Engineer: The target is 1-deoxy-D-xylulose-5-phosphate synthase from Lactobacillus, possibly a single domain of it.

Target sequence: MQRAFDQLSHDVAANDLPVVMMVAGGGISGTSKTHLGIFDQVMISNLPNWIYLAPTNLAEEKAMMKWAIKQRKHPAAIKMPTKAVPENGDAQADYSKIKYQIKPGKDVAVLALGDMYAMLGEKVAHELGATLVNPVSANILDKDALDKLAKENKVIITIEDNVLDGGFGEKVASYLGDQDVKVLNYGQKRVYTDQTPLKDILKDNRLTVEQIVEDVKNA

Starting binder: GSSEALEFFLDILLDEDGEIDKDEFFDEDDDDDDDFIIIVVDPDDGISIYLLVNKNDIKFIAAF

Computed backbone of the complex, before any changes:
Amino acid sequence: MQRAFDQLSHDVAANDLPVVMMVAGGGISGTSKTHLGIFDQVMISNLPNWIYLAPTNLAEEKAMMKWAIKQRKHPAAIKMPTKAVPENGDAQADYSKIKYQIKPGKDVAVLALGDMYAMLGEKVAHELGATLVNPVSANILDKDALDKLAKENKVIITIEDNVLDGGFGEKVASYLGDQDVKVLNYGQKRVYTDQTPLKDILKDNRLTVEQIVEDVKNA
Amino acid sequence: GSSEALEFFLDILLDEDGEIDKDEFFDEDDDDDDDFIIIVVDPDDGISIYLLVNKNDIKFIAAF
Repeated sequence: MQRAFDQLSHDVAANDLPVVMMVAGGGISGTSKTHLGIFDQVMISNLPNWIYLAPTNLAEEKAMMKWAIKQRKHPAAIKMPTKAVPENGDAQADYSKIKYQIKPGKDVAVLALGDMYAMLGEKVAHELGATLVNPVSANILDKDALDKLAKENKVIITIEDNVLDGGFGEKVASYLGDQDVKVLNYGQKRVYTDQTPLKDILKDNRLTVEQIVEDVKNA
Repeated sequence: GSSEALEFFLDILLDEDGEIDKDEFFDEDDDDDDDFIIIVVDPDDGISIYLLVNKNDIKFIAAF
């Protein structure tokens, strides 16, 4: 992706070209530091006109692809999950306006992006009795949903399969910054890892059910 | 990887006979404005593949 960034920013974003991009890898992994794919979300998410979609299940991925092909208006990126996801779940016919998919709970809202939804989001929300949110997009916020969640909950957490800096969690925290809610962001710190076991990377970044539940209870 | 992404894309684009599903994805009227580009990016390999899709075929444009 880094080699194509000049074209993605100048040719596609500046001209609002209706390309469909599949991100066929990436996310938090134990690979070498020269092959880390934790930057692609932030590279695309911060370009004008791009819509970055992060499916939580295979049905949602198919729906997002079909929508992206049909819409012919804006450049759209779809993250292919790199971690296990269920075959079925949320899926919408139209992604031109981002709508959060919400399973209600109490006092805490868990916004888990993409493949983090099944891996961590569902489990954390279950342990806390929390509201579970599929936020659908890394870069387009459902502001009406966020305003409601901020009024109904003491703590909002975000979970993403990427670097935190410039990411989804920071966008949520920036939007909610004038509201009476505590926002905790979970993702990878902006450091290089080199052939480190995935479970050690997850633990070092507090990306485990136990660590997130502990942090939320102490918030 | 890029090959799995291409297979997923083709499974969506093609009908049961292996033909482009024109009725779902293309307007029958006039046709040059209905083409689209698909980019397949593998962040782990640093490869980007560009394909031009029209109602009749899929053309390789470039790789970086």

Analyst: All structures and binding changes here are computed, not measured in a lab.

Engineer: Is the binder predicted to be worse after I37L/P43F?

Analyst: Yes, it is predicted to bind worse. Binder strand residue 37 trades its backbone hydrogen bond with target V20 for packing against I69 and R72. Binder I38 takes over that bond, suggesting the strand slips. The binder's loop proline rested on target V23, G25, G26 and D40, whereas phenylalanine finds no steady partner. The starting design remains the baseline.

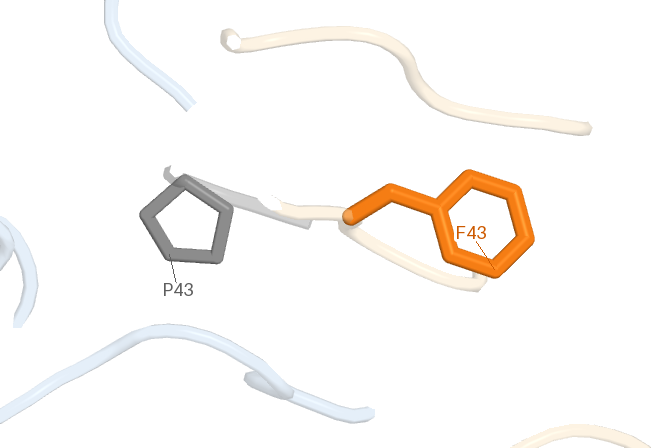
P43F with no target residue near enough to draw; close-ups show old side chains gray, new ones orange and target residues blue. In every panel, a dashed line is a polar contact in that particular model; the description keeps to bonds found in a majority of the models.

Engineer: Is F36Y/F64H likely to make the binder stickier?

Analyst: No, likely far less sticky. Binder strand residues F36 and F64 lay against target I69/R72 and Q7, respectively. Both replacements are more polar, but the variant has no reliable placement, so contacts cannot explain the loss.

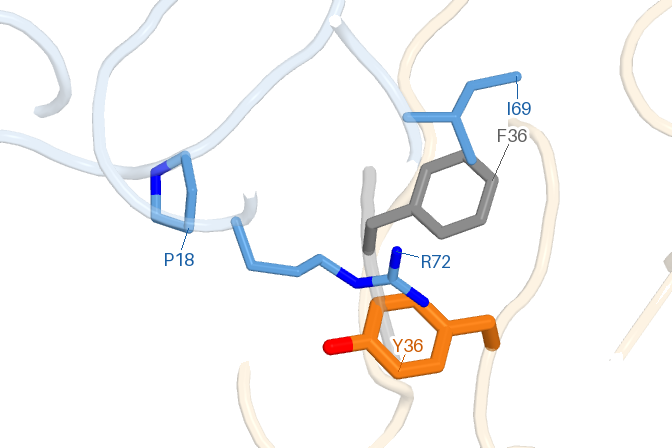
F36Y laid onto the earlier pose, beside target P18, I69 and R72.

Engineer: What is your best estimate for E4I/I38V?

Analyst: It preserves binding, by this estimate, so the baseline stays. Binder helix position 4 hardly touches the target either way. On the strand, the shorter valine only grazes target V20, where isoleucine packed, but binder F36 now reaches V20 and may compensate.

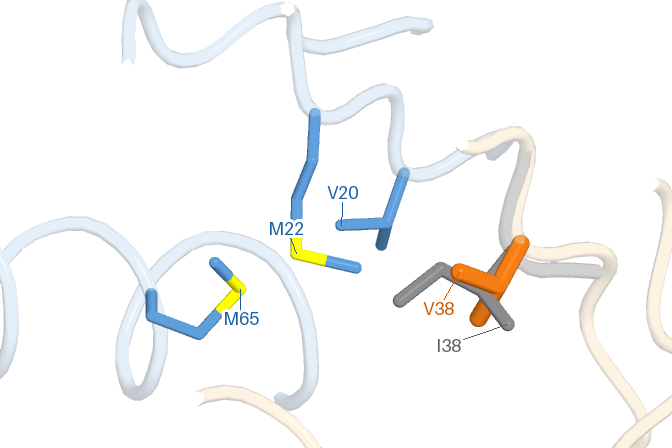
I38V near target V20, M22 and M65.

Engineer: Might F8R/D34R be expected to bind more poorly?

Analyst: No, it should bind better, and it becomes the baseline. Binder helix residue F8 sat among target M22, E61, K62, M65 and M80. In a shifted pose, arginine keeps M80 and hydrogen-bonds to the backbone of target A24 and P81. Binder loop residue 34 loses its salt bridge to target R72, but bonds to I69's backbone and lies along R72 despite their like charges. Arginine's reach toward backbone oxygens may help, though neither mutation is isolated.

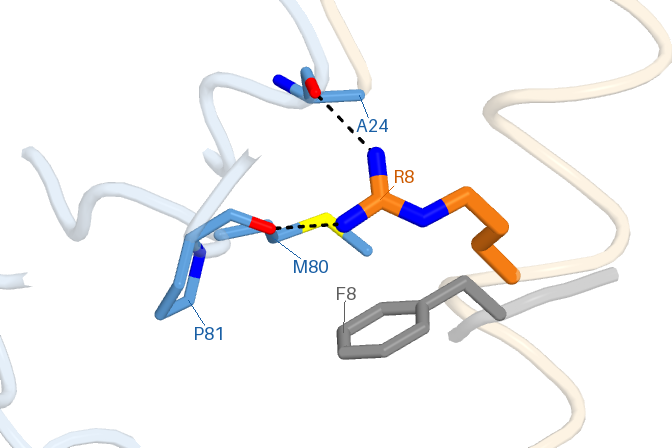
F8R with target A24, M80 and P81.

Engineer: Does E24P/R34V/D44N make a worse binder than this baseline?

Analyst: Yes, far worse in the prediction. Binder loop residue E24 touched target K62, while R34 and D44 hydrogen-bonded to the backbone of target I69 and G37. Valine cannot make arginine's bond and proline restricts a loop, but with no dependable pose the cause stays open.

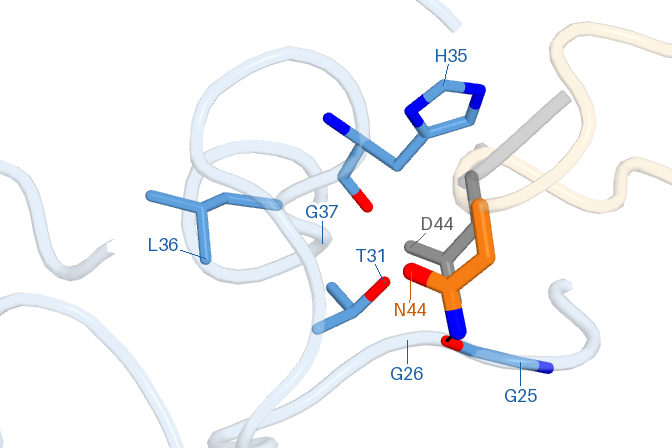
D44N near target G25, G26, L36 and G37.

Engineer: Is F64Q likely to be stickier?

Analyst: No, likely much less sticky. The binder's last residue has no steady target contact in the baseline, and glutamine merely brushes target A4. Elsewhere, binder R8 loses target A24 and M80. Since the histidine variant also suffered, F64 may support the binder's own fold.

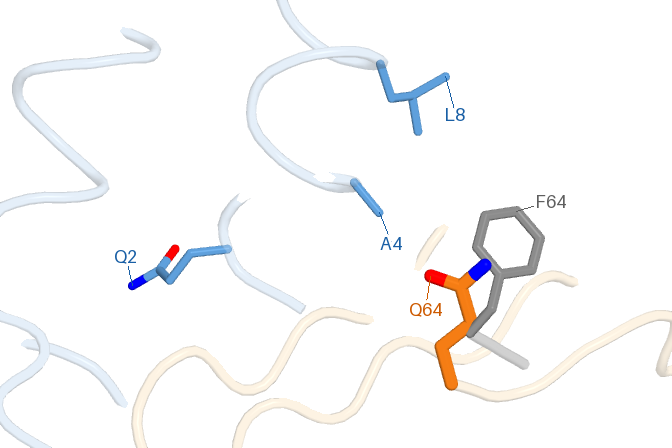
F64Q near target Q2, A4 and L8.

Engineer: Would you estimate that E24T strengthens, weakens or preserves binding?

Analyst: Strengthens, by this estimate, and E24T joins the baseline. Both glutamate and the smaller, neutral threonine rest against target K62 from the binder's loop. Some contacts elsewhere disappear, so the contacts don't explain this gain.

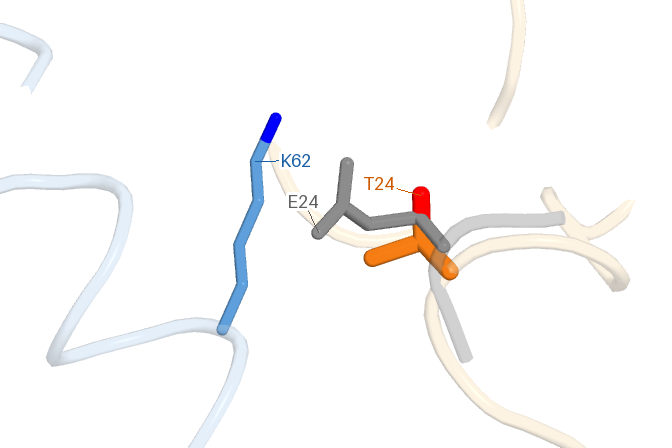
E24T beside target K62.

Engineer: Might E4K/P43F bind more poorly?

Analyst: Yes, much poorer binding is expected. Binder position 4 stays off the target. Phenylalanine only skims target A24 and G25, giving up proline's packing on V23 and D40, and binder R8 and R34 lose their bonds to the backbone of target A24 and I69.

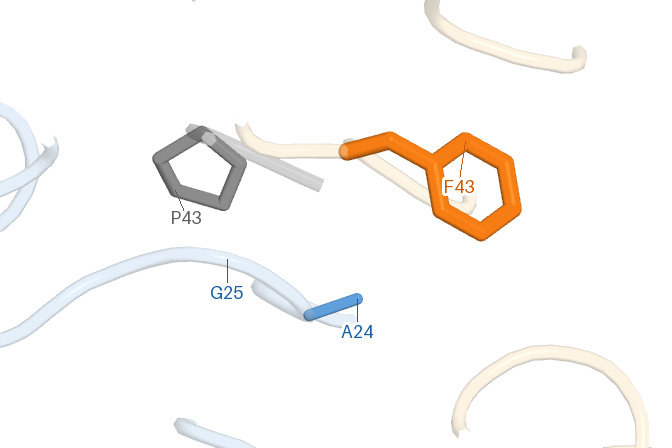
P43F near target A24 and G25.

Engineer: Is the binder worse after I20V/P43F?

Analyst: Yes, it is predicted to be far worse. Binder loop position 20 has no steady contact before or after. Phenylalanine packs only against target A24, and the same arginine bonds vanish. The ring apparently fails to replace proline's fit in this setting.

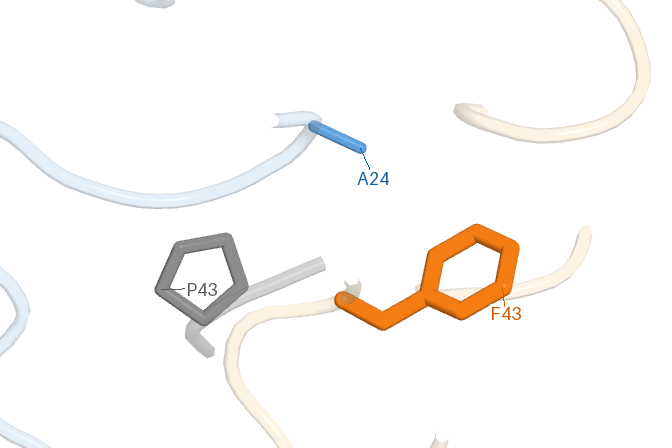
P43F against target A24.

Engineer: Is F36I/P43F/S48I likely to make it stickier?

Analyst: Yes, likely stickier, and all three carry forward. Binder F43 now packs against target M1, F5, V23, L36 and D40, with a backbone hydrogen bond to A24. On the binder's second strand, S48 had no steady partner, but isoleucine meets target M1, A4, F5 and L8. Binder I36 keeps target I69 and releases P18. I infer that F43 and I48 cover one hydrophobic patch together, which could explain why P43F fared differently with serine at 48, though I36 may contribute.

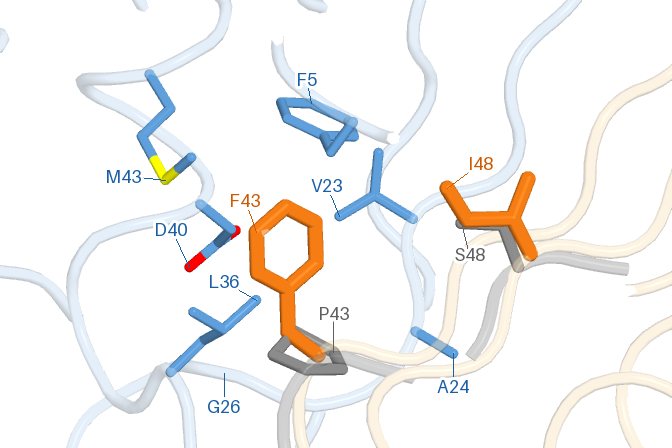
P43F and S48I with target F5, V23, A24, L36 and D40.

Engineer: What is your estimate for E16D/I37L/K59R?

Analyst: It preserves predicted binding and isn't adopted. Binder positions 16 and 59 keep their charges and stay off the target. This time binder L37 retains isoleucine's packing on target V19 and backbone bond with V20, so leucine seems acceptable when the strand stays aligned.

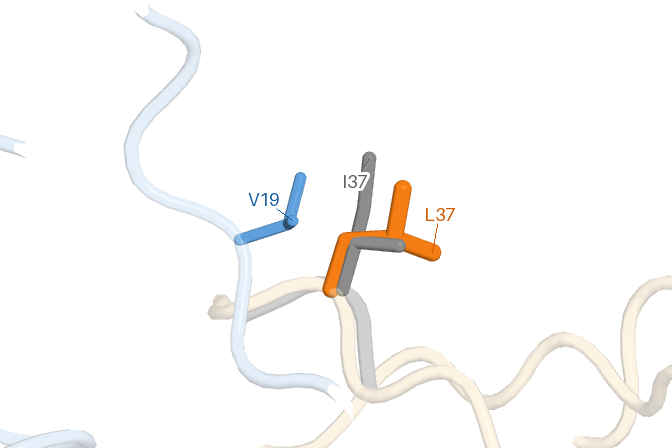
I37L beside target V19.

Engineer: Might I36V/A63Q be expected to bind more poorly?

Analyst: No, binding should be similar, leaving the baseline unchanged. Shortening binder strand residue 36 loosens its touch on target I69, but binder I38 picks up that contact. Binder position 63 makes no steady contact either way.

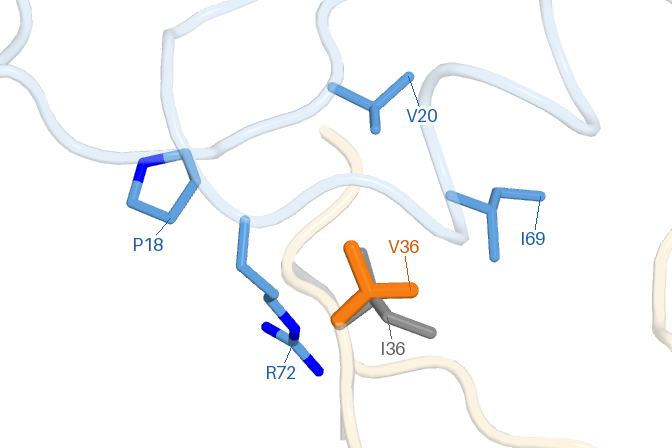
I36V near target P18, V20, I69 and R72.

Engineer: Is R34M/I38H/I48V a worse binder than the baseline?

Analyst: Yes, predicted to be far worse. Binder M34 lacks arginine's bonds to the backbone of target I69 and K70. Binder H38 takes the backbone bond with target V20 from binder I37, again suggesting slippage. Binder V48 loses the target's M1, A4, F5 and L8 patch. Any of these could matter.

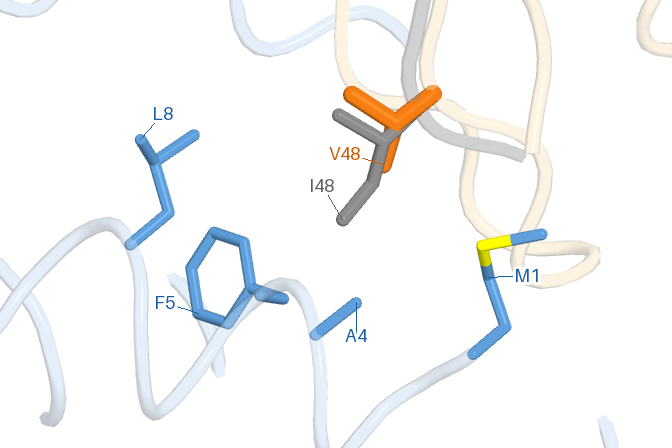
I48V with target M1, A4, F5 and L8.

Engineer: Is R8N/D29S/F43I likely to be stickier?

Analyst: No, likely less sticky. Binder N8 touches target L58 instead of M80 and P81, perhaps being too short. Binder I43 keeps the backbone bond with target A24 but misses F5 and L36. Binder D29 only grazed target K70, yet the variant also loses salt bridges from binder D27 and D30 to target K66 and K70.

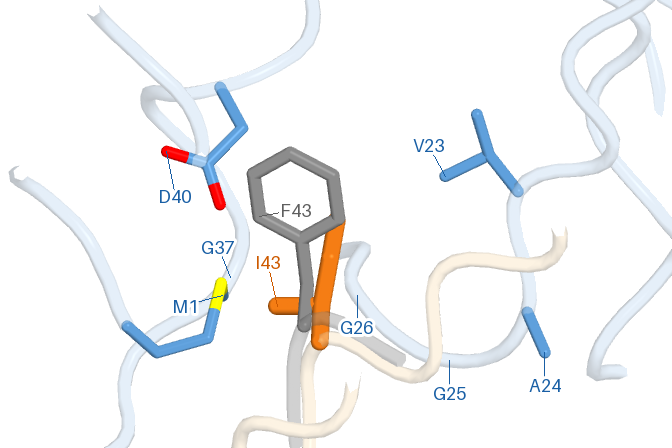
F43I with target M1, V23, A24, G26 and D40.

Engineer: Could you estimate the effect of F25Y/F43Y?

Analyst: It weakens binding greatly, by this estimate. Binder loop residue 25 adds target K66 and I69 to its contacts with K62 and M65, but the same salt bridges disappear. Binder Y43 loses target M1, F5 and L36, possibly because a hydroxyl is costly to bury there.

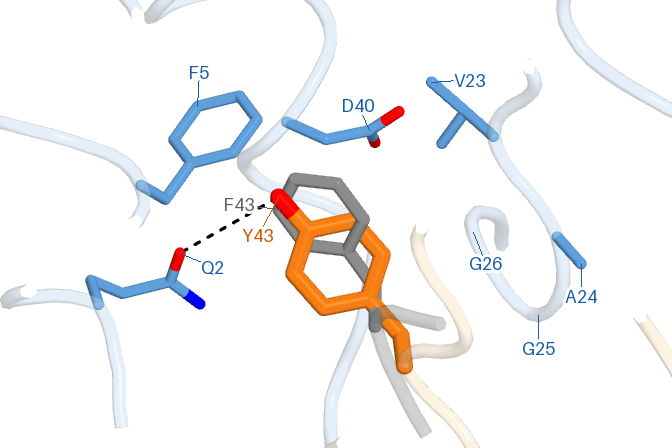
F43Y near target F5, V23, G25, G26 and D40.

Engineer: Might A5K/F25L bind more poorly?

Analyst: Yes, far poorer binding is expected. Binder L25 keeps target M65 but loses K62, whose long side chain may suit a flat ring. In the binder's helix, lysine presses on target A24, which alanine just brushed, so crowding is another possibility.

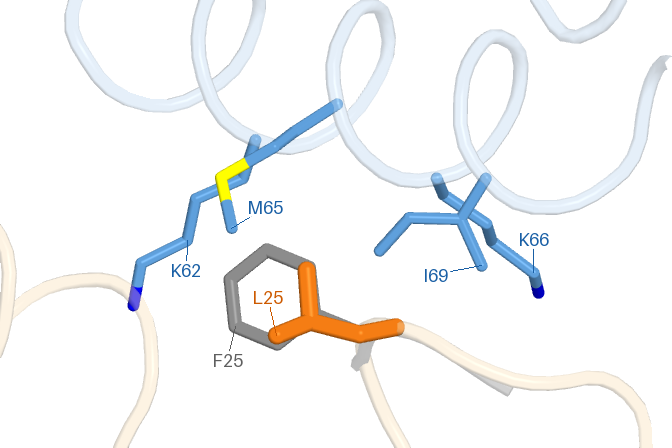
F25L with target K62, M65, K66 and I69.

Engineer: Is the binder worse after I36V/I49T?

Analyst: No, it is predicted to bind about the same, so the baseline holds. Binder V36 packs on target I69 as isoleucine did, and binder strand position 49 stays off the target. A smaller branched side chain again seems sufficient at 36.

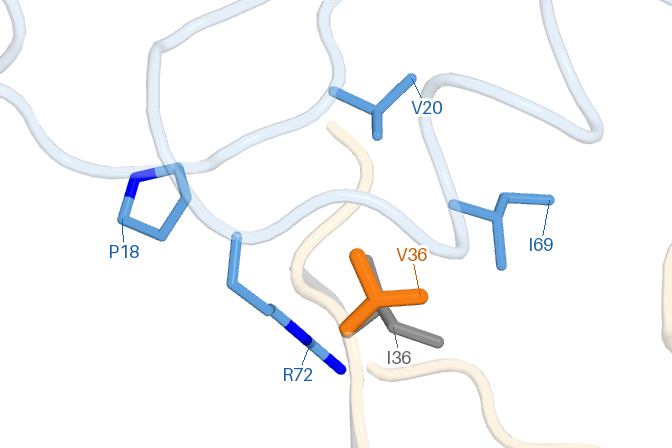
I36V beside target P18, V20, I69 and R72.

Engineer: Is D29F/D30L likely to make it stickier?

Analyst: No, likely far less sticky. Binder loop residue D29 grazed target K70 and D30 formed a salt bridge with it. Neither hydrophobic replacement finds a steady contact, and binder D27 loses its bridge to target K66. These lysines appear to favor acidic partners.

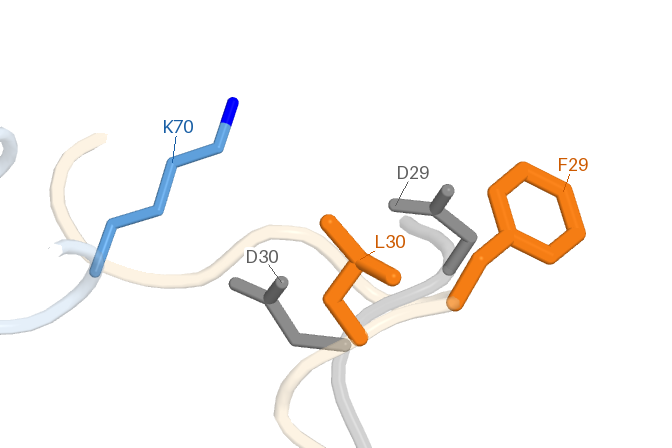
D29F and D30L near target K70.

Engineer: Which design is best overall?

Analyst: The one carrying F8R/E24T/D34R/F36I/P43F/S48I, predicted to bind far better than the start, with a confidently modelled interface.

Final binder: GSSEALERFLDILLDEDGEIDKDTFFDEDDDDDRDIIIIVVDFDDGIIIYLLVNKNDIKFIAAF

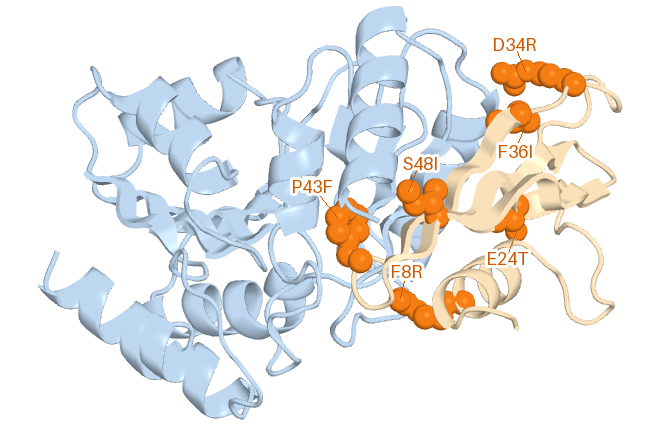
The final complex, with the target pale blue, the binder pale orange and side chains changed from the start as orange spheres.

Engineer: What does this target want from a binder?

Analyst: The predictions favor a strand whose hydrophobic I37, I39 and V41 pair through their backbones with target V20, M22 and A24. Beside it, they favor binder F43 and I48 together on the nonpolar patch around target M1 and F5. Binder F9, I12 and F25 cover target M65, and isoleucine or valine at binder 36 meets target I69.

Among polar positions, they favor arginines at binder 8 and 34 reaching the target's backbone, threonine over glutamate at 24, and acidic D27 and D30 facing target K66 and K70.

They disfavor a polar replacement for binder F64. With less certainty, because the mutations came in groups, they also disfavor shifting the strand, removing the loop's acids, shrinking I48, replacing F25 or F43, and introducing F43 while 48 is still serine.